Interviewer: An arginine juts from a strand in the site on our target, a DUF3052 domain-containing protein, with more arginines around it.

The target sequence is: MKDLLRKLRYKDQQRILVLNADKGVVERLKKDNPELVIDTAIDPRFPYGLMLIFVKFMDEVDEMAPKAIHNLVADGHLWFAYPRRGNGKNGSDLDRDHGWGMLLDRGFDRVERIVINDDWAALRFRNIRFIKSARYR

The starting design, a 67-residue minibinder, is: MKITKEDVINLYESVKSAHENINRSYTFSPDKDSVKDEFLEQGVEIEISDLQVSEEELEAIAEEIFN

In silico complex, binder last:
Amino acid sequence: MKDLLRKLRYKDQQRILVLNADKGVVERLKKDNPELVIDTAIDPRFPYGLMLIFVKFMDEVDEMAPKAIHNLVADGHLWFAYPRRGNGKNGSDLDRDHGWGMLLDRGFDRVERIVINDDWAALRFRNIRFIKSARYR
Amino acid sequence: MKITKEDVINLYESVKSAHENINRSYTFSPDKDSVKDEFLEQGVEIEISDLQVSEEELEAIAEEIFN
Repeated sequence: MKDLLRKLRYKDQQRILVLNADKGVVERLKKDNPELVIDTAIDPRFPYGLMLIFVKFMDEVDEMAPKAIHNLVADGHLWFAYPRRGNGKNGSDLDRDHGWGMLLDRGFDRVERIVINDDWAALRFRNIRFIKSARYR
Repeated sequence: MKITKEDVINLYESVKSAHENINRSYTFSPDKDSVKDEFLEQGVEIEISDLQVSEEELEAIAEEIFN
């Protein structure tokens, strides 16, 4: 848990966005870096370099993805957190492979998965124009 | 159940193959929770204590297979 910022590919951002997270996640991030400014609502005038957005359902992804992309710096770190499969709790229509159509339609694809805690995993999405794989060339 | 180093290697190669077919730049995080989740995706539910490899070994195997 004390490595969560490292898992999120945090570097030197002064201000990040964390939406809909449990208080425990935000508190851990603040303990890991007390100087970090964590917004819990999008400031539409600020381009974020790192976003962590908690979702349970595809309609939340559909609503949030356009807003997140609009406020994301070029090749910023865009994370969507979703319920882990082994949780056994309320149904979610999201998993690694399903529910991300809005992001895919906007040219973003999954590039990394991490585990946040017992309840949550996260996927990092990246605009495919920044992916320098031999397969895209 | 005992999950050996060979079992982890086989898992990682399966994950790599799936990523090459769907997402060409997908990076796998090699911690024990991620490994547990990947086994579950293949229909095998394990406990963290079933793993016969350390976090350091998981990372080393991932570096060899994904890099």

How do they meet?

Designer: Every structure and binding effect here is a computed prediction, and none is measured. A binder loop lies along the target strand bearing that arginine, Arg113, while the binder's second helix faces nearby basic residues.

Interviewer: The first step is T27Y, in that loop. What happens?

Designer: Predicted binding stays about the same. Binder Thr27 makes a backbone hydrogen bond with target Val111 and rests against Glu112. Tyrosine keeps that bond and adds backbone pairing with Arg113, but loses the Glu112 contact, while binder Tyr26 leaves target Arg110. The gains and losses may cancel, and the swap is not kept.

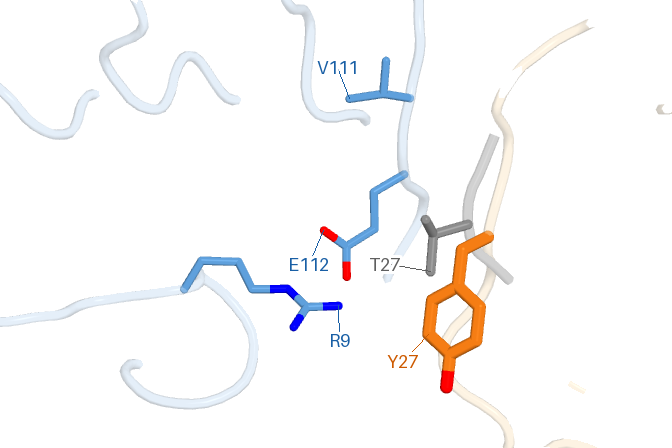
T27Y near target Val111 and Glu112, with the old side chain gray, the new one orange and target residues blue. These views use one predicted model apiece and draw its polar contacts as dashes; some don't hold up in repeat predictions, and the text doesn't count them.

Interviewer: What about D33Q, in the second helix?

Designer: The modelled interaction gets far weaker. Binder Asp33 forms a salt bridge with target Arg84 and lies against Val115. With glutamine, no reliable arrangement of the complex emerges, suggesting that a neutral amide cannot replace the charge.

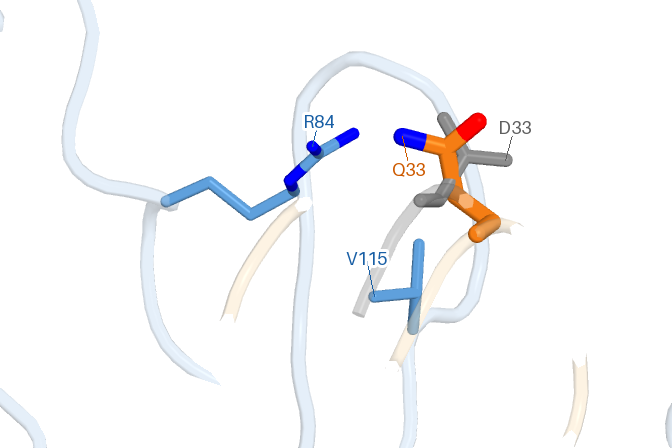
D33Q beside target Arg84 and Val115.

Interviewer: And D33V?

Designer: This too is expected to hurt badly, and the binder's placement becomes uncertain. Valine might suit target Val115, but like glutamine it offers Arg84 no negative charge, the likely shared problem.

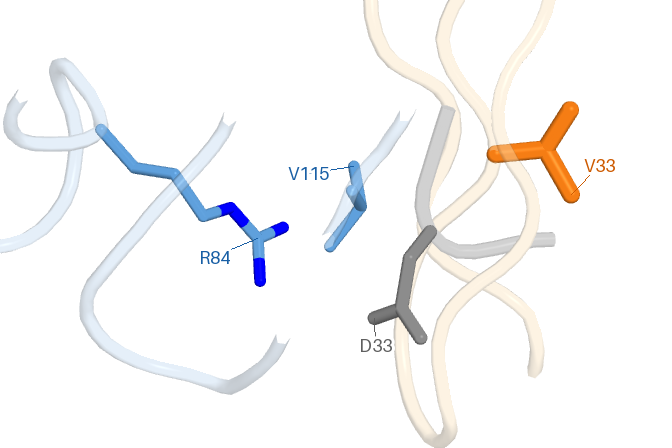
D33V with target Arg84 and Val115.

Interviewer: How does R24G, in the loop, fare?

Designer: It leaves the modelled interaction essentially unchanged. Binder Arg24 only grazes target Ser133, and glycine only grazes Tyr136, so there seems little to lose or gain. Arginine stays.

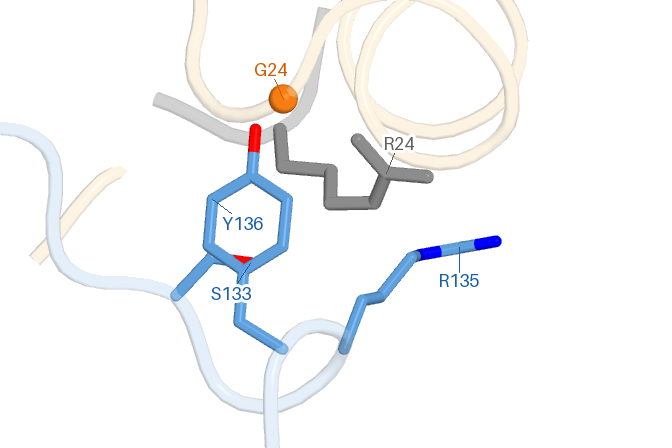
R24G near target Ser133, Arg135 and Tyr136.

Interviewer: What does D37Y do in the second helix?

Designer: That variant is predicted to bind far more weakly. Binder Asp37 forms salt bridges with target Arg84 and Arg113, also nestling against the latter. Tyrosine yields no dependable pose, plausibly because a bulky neutral ring cannot tie those arginines together.

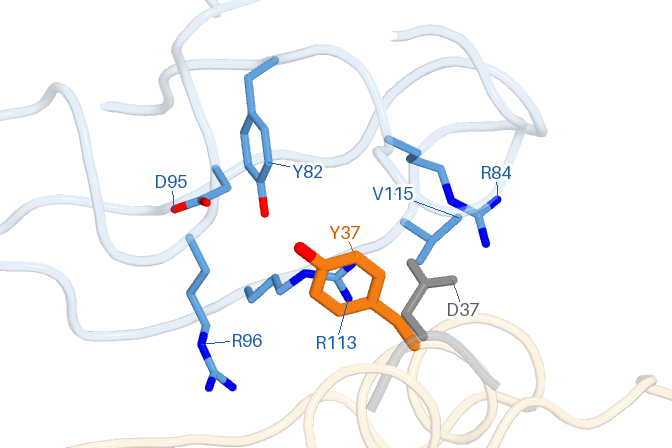
D37Y among target Arg84, Arg96, Arg113 and Val115.

Interviewer: And S25L, back in the loop?

Designer: Little change in binding is expected. Binder Ser25 brushes target Val111 and Ile131, whereas leucine settles against Ile131, Arg135 and Tyr136. However, binder Tyr26 and Thr27 lose contact with target Glu112, perhaps offsetting that gain. The starting design remains the running best.

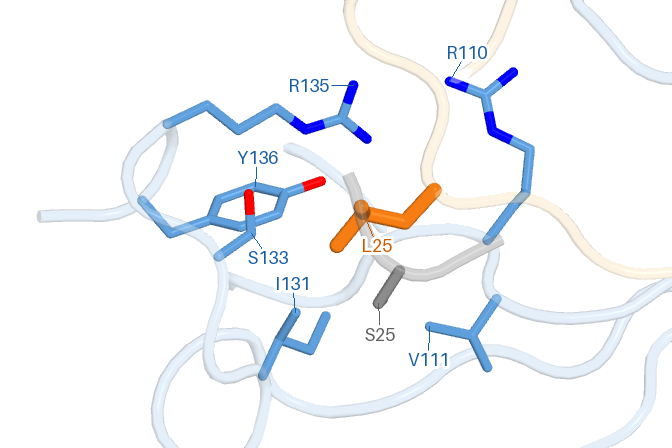
S25L near target Val111, Ile131, Arg135 and Tyr136.

Interviewer: Further along the loop, what comes of D31A?

Designer: Predicted binding weakens sharply. Alanine removes the salt bridge from binder Asp31 to target Lys7, and the complex has no trustworthy pose. That charge pair probably helps anchor this end of the loop.

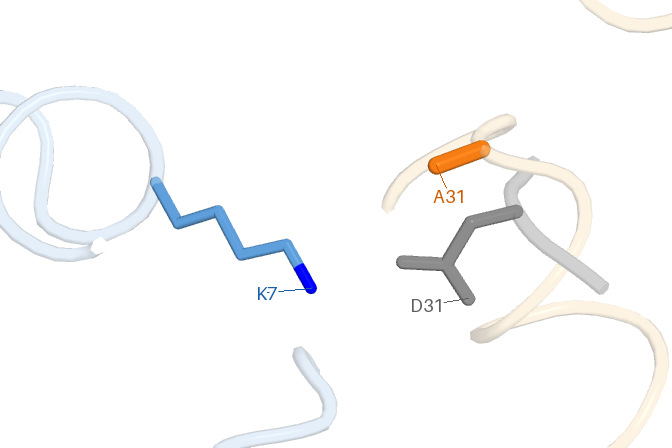
D31A beside target Lys7.

Interviewer: What about T27L?

Designer: It is predicted to bind more tightly and becomes the running best. The binder shifts, and position 27 trades its contacts with target Val111 and Glu112 for packing against Arg96. Binder Tyr26 gains contact with target Arg96 and Leu123, although binder Arg24 now approaches the like charge of Arg96. Leucine may fit along that arginine's hydrocarbon stem better than short threonine or bulky tyrosine.

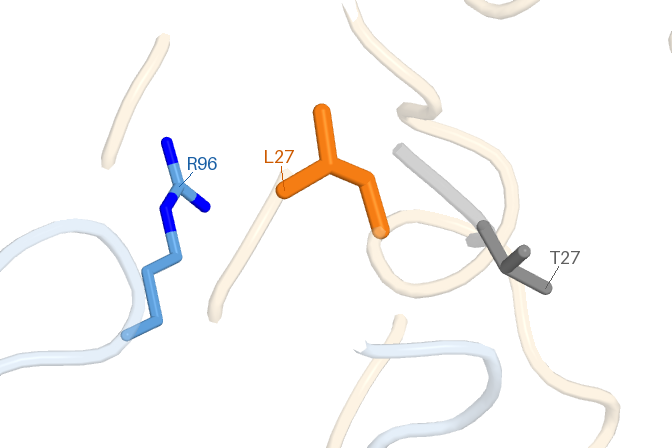
T27L beside target Arg96.

Interviewer: With Leu27 in place, how does N21Q in the first helix do?

Designer: The modelled interaction gets weaker. Neither side chain touches the target steadily, so local contacts don't explain it. The pose shifts, with binder Tyr26 leaving target Val111 and binder Glu41 moving toward target Arg85, so the effect may be indirect.

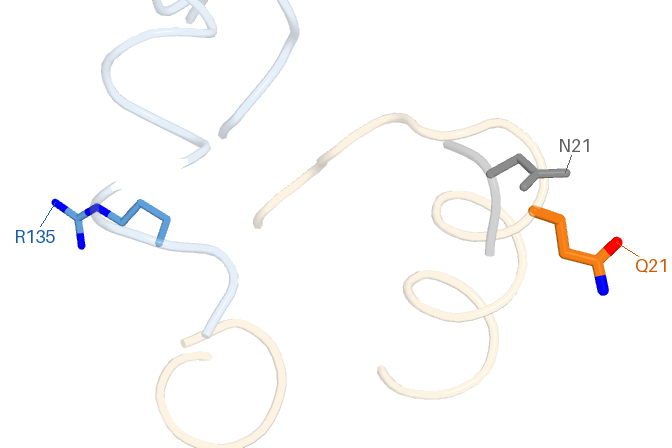
N21Q with target Arg135.

Interviewer: And L40F, in the second helix?

Designer: That swap is expected to hurt. Binder Leu40 skims target Arg85, while phenylalanine presses against Gly86. Meanwhile binder Tyr26 loses target Leu123, and binder Ser29 loses its hydrogen bond to the backbone of target Arg113. The larger ring may unsettle the loop from a distance.

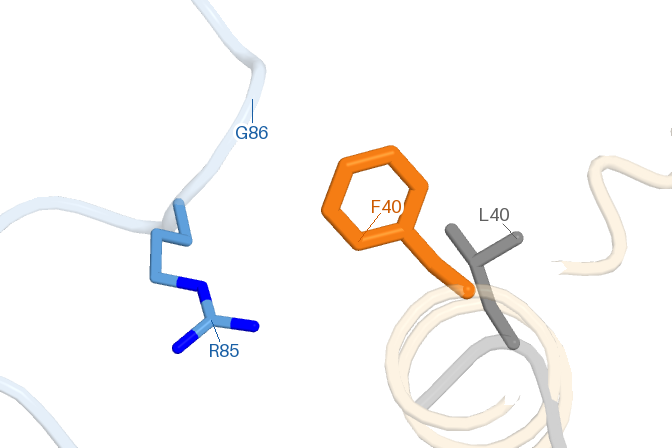
L40F near target Arg85 and Gly86.

Interviewer: What does E55W do in the third helix?

Designer: Predicted binding holds roughly level. Binder Glu55 forms a salt bridge with target Arg6, and tryptophan instead lies against Arg6 and Lys7 as the pose shifts. Packing may make up for the lost charge, but the swap is not carried forward.

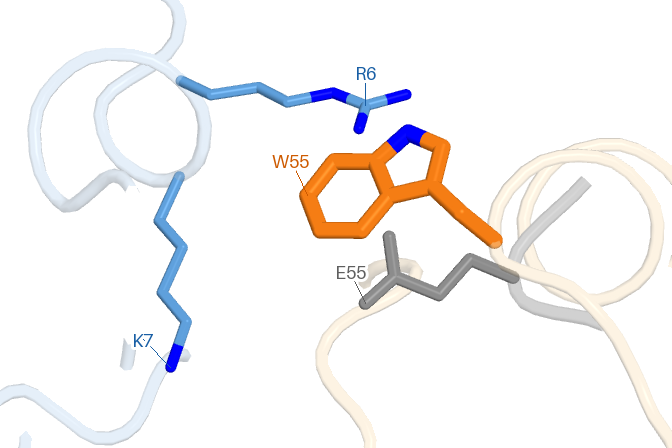
E55W beside target Arg6 and Lys7.

Interviewer: Back in the second helix, what about D37R?

Designer: The modelled interaction becomes much weaker, with no reliable placement of the binder. A positive side chain replaces the aspartate that bridges target Arg84 and Arg113, probably turning attraction into repulsion.

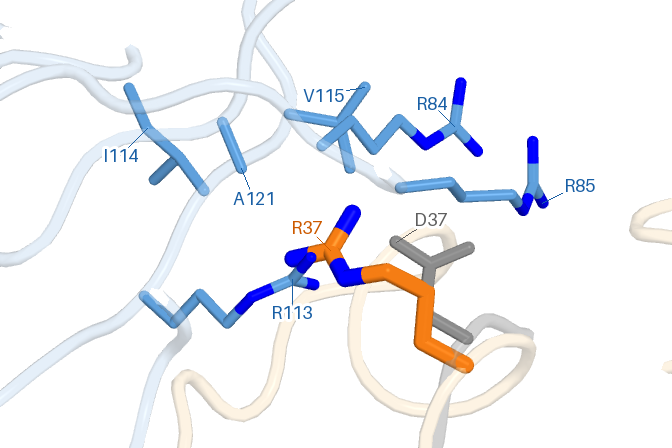
D37R among target Arg84, Arg85 and Arg113.

Interviewer: How does the loop take D31W?

Designer: This variant is predicted to bind more weakly. In the running best, binder Asp31 pairs with target Lys7, touches Ile114 and hydrogen-bonds to the Val115 backbone. Tryptophan leans on Arg6 and Lys7 in a shifted pose. That packing may soften the loss compared with alanine, though the surrounding designs differ.

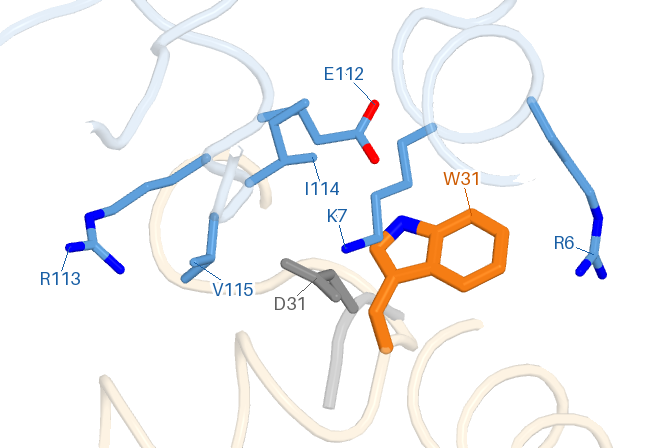
D31W near target Arg6, Lys7, Ile114 and Val115.

Interviewer: And E41D, in the second helix?

Designer: It is expected to hurt. Aspartate keeps the salt bridge that binder Glu41 makes with target Arg96 but no longer packs against it, and binder Tyr26 loses target Leu123. Reach seems to matter here even with the charge preserved.

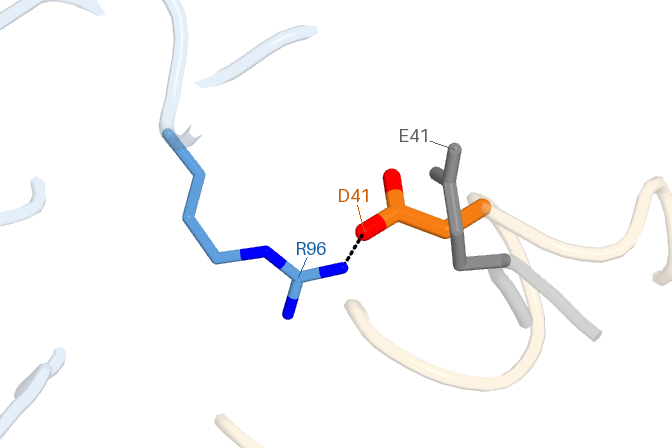
E41D beside target Arg96.

Interviewer: The next step is D37Y again, now alongside Leu27. What happens?

Designer: Once more, predicted binding is far weaker. The salt bridges to target Arg84 and Arg113 are forfeited and no convincing pose appears, so Leu27 does not seem to compensate.

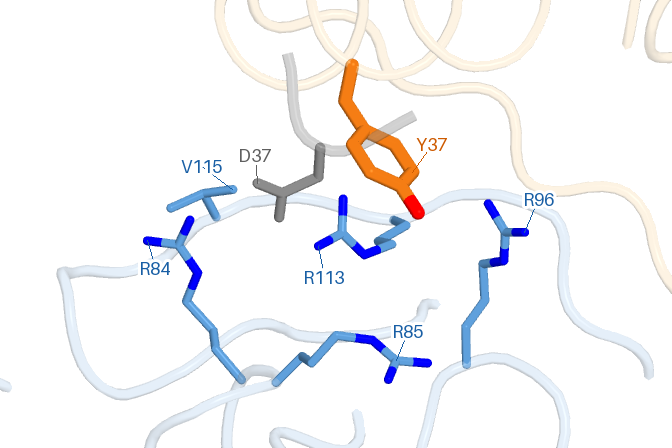
D37Y among target Arg84, Arg85, Arg96 and Arg113.

Interviewer: What about I22G, where the loop leaves the first helix?

Designer: The modelled interaction gets much stronger, and this becomes the running best. Binder Ile22 hardly reaches target Arg135, whereas glycine hydrogen-bonds to it through the backbone. Binder Ser25 gains a bond to the backbone of target Arg110, and binder Leu27 pairs backbones with target Val111 and Arg113, although binder Ser29 loses a bond to Arg113. Glycine's flexibility probably lets the loop align with the strand.

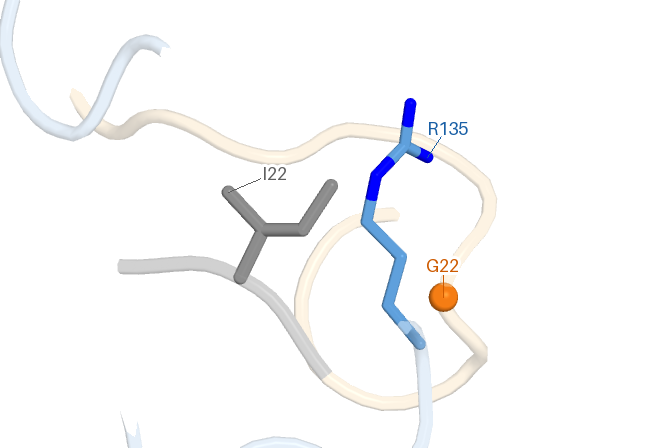
I22G beside target Arg135.

Interviewer: With Gly22 and Leu27 carried forward, what does S34R do in the second helix?

Designer: It is expected to hurt greatly. Binder Ser34 lightly touches target Arg113, Ile114 and Val115, and arginine leaves the pose unresolved. Crowding and repulsion from Arg113 are both plausible causes.

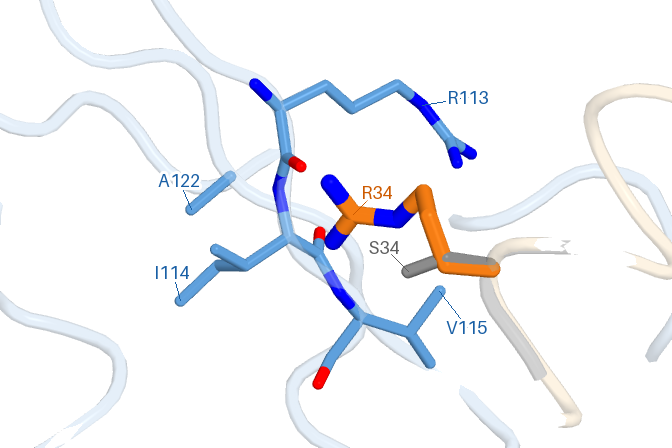
S34R near target Arg113, Ile114 and Val115.

Interviewer: And E38T, a turn further along?

Designer: That design is predicted to bind far more weakly. Binder Glu38 forms a salt bridge with target Arg96, while threonine finds no lasting contact. The binder shifts and makes some new contacts, but its Gly22, Ser25 and Tyr26 lose their hydrogen bonds to target Arg135, Arg110 and Asp97, respectively. The salt bridge may help hold the loop in register.

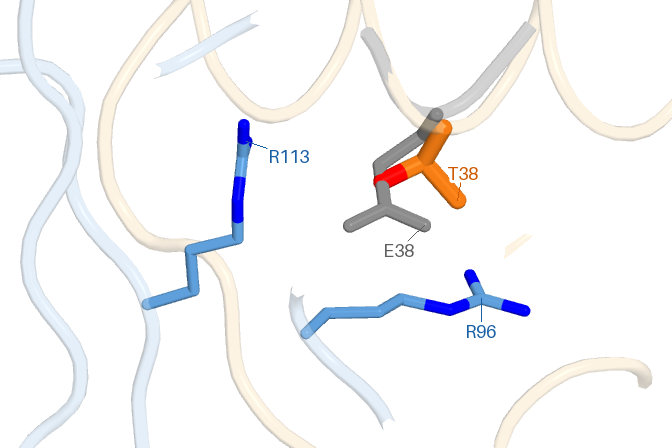
E38T with target Arg96 and Arg113.

Interviewer: What comes of F28E, in the loop?

Designer: The modelled interaction weakens greatly. Binder Phe28 just brushes target Arg113, glutamate just brushes Arg96, and binder Asp37 gains packing against target Arg84. These contacts don't explain the loss, though the ring might support the binder's own shape.

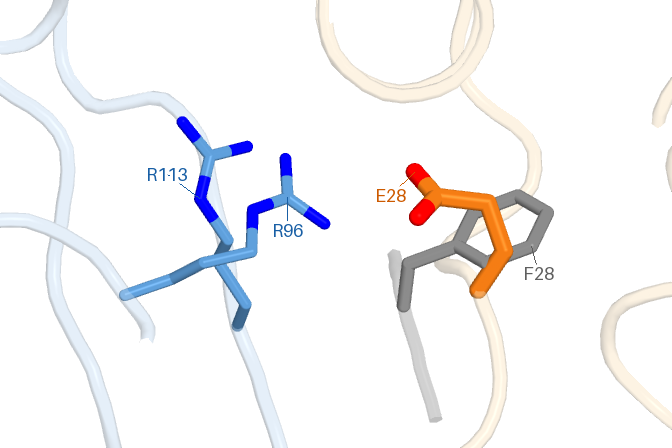
F28E near target Arg96 and Arg113.

Interviewer: Which design is best overall?

Designer: The one carrying I22G/T27L, which is predicted to bind far more tightly than the start and has a confidently modelled interface.

Its sequence is: MKITKEDVINLYESVKSAHENGNRSYLFSPDKDSVKDEFLEQGVEIEISDLQVSEEELEAIAEEIFN

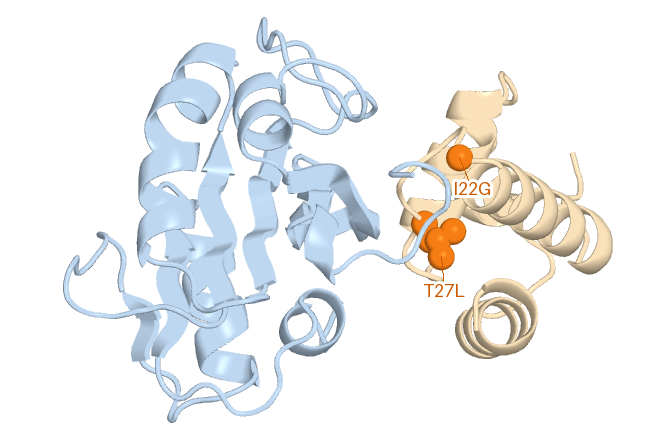
The final complex, with the target pale blue, the binder pale orange and the I22G/T27L positions as orange spheres.

Interviewer: So what does this target want from a binder?

Designer: The predictions favor a loop that hydrogen-bonds along the target strand from Arg110 to Arg113. In the binder, that means glycine at 22 and leucine at 27, with Ser25 and Ser29 bonding to the strand's backbone and Tyr26 lying across it.

They also favor acids facing the target's basic residues: binder Asp31 for Lys7, Asp33 for Arg84, Asp37 for Arg84 and Arg113, and the longer Glu38 and Glu41 for Arg96. They argue against removing or reversing the charges at binder positions 31, 33, 37 and 38, shortening Glu41, or putting arginine at 34. Binder Asn21, Phe28 and Leu40 make little direct contact, yet the swap tried at each is expected to hurt, so they are best kept too.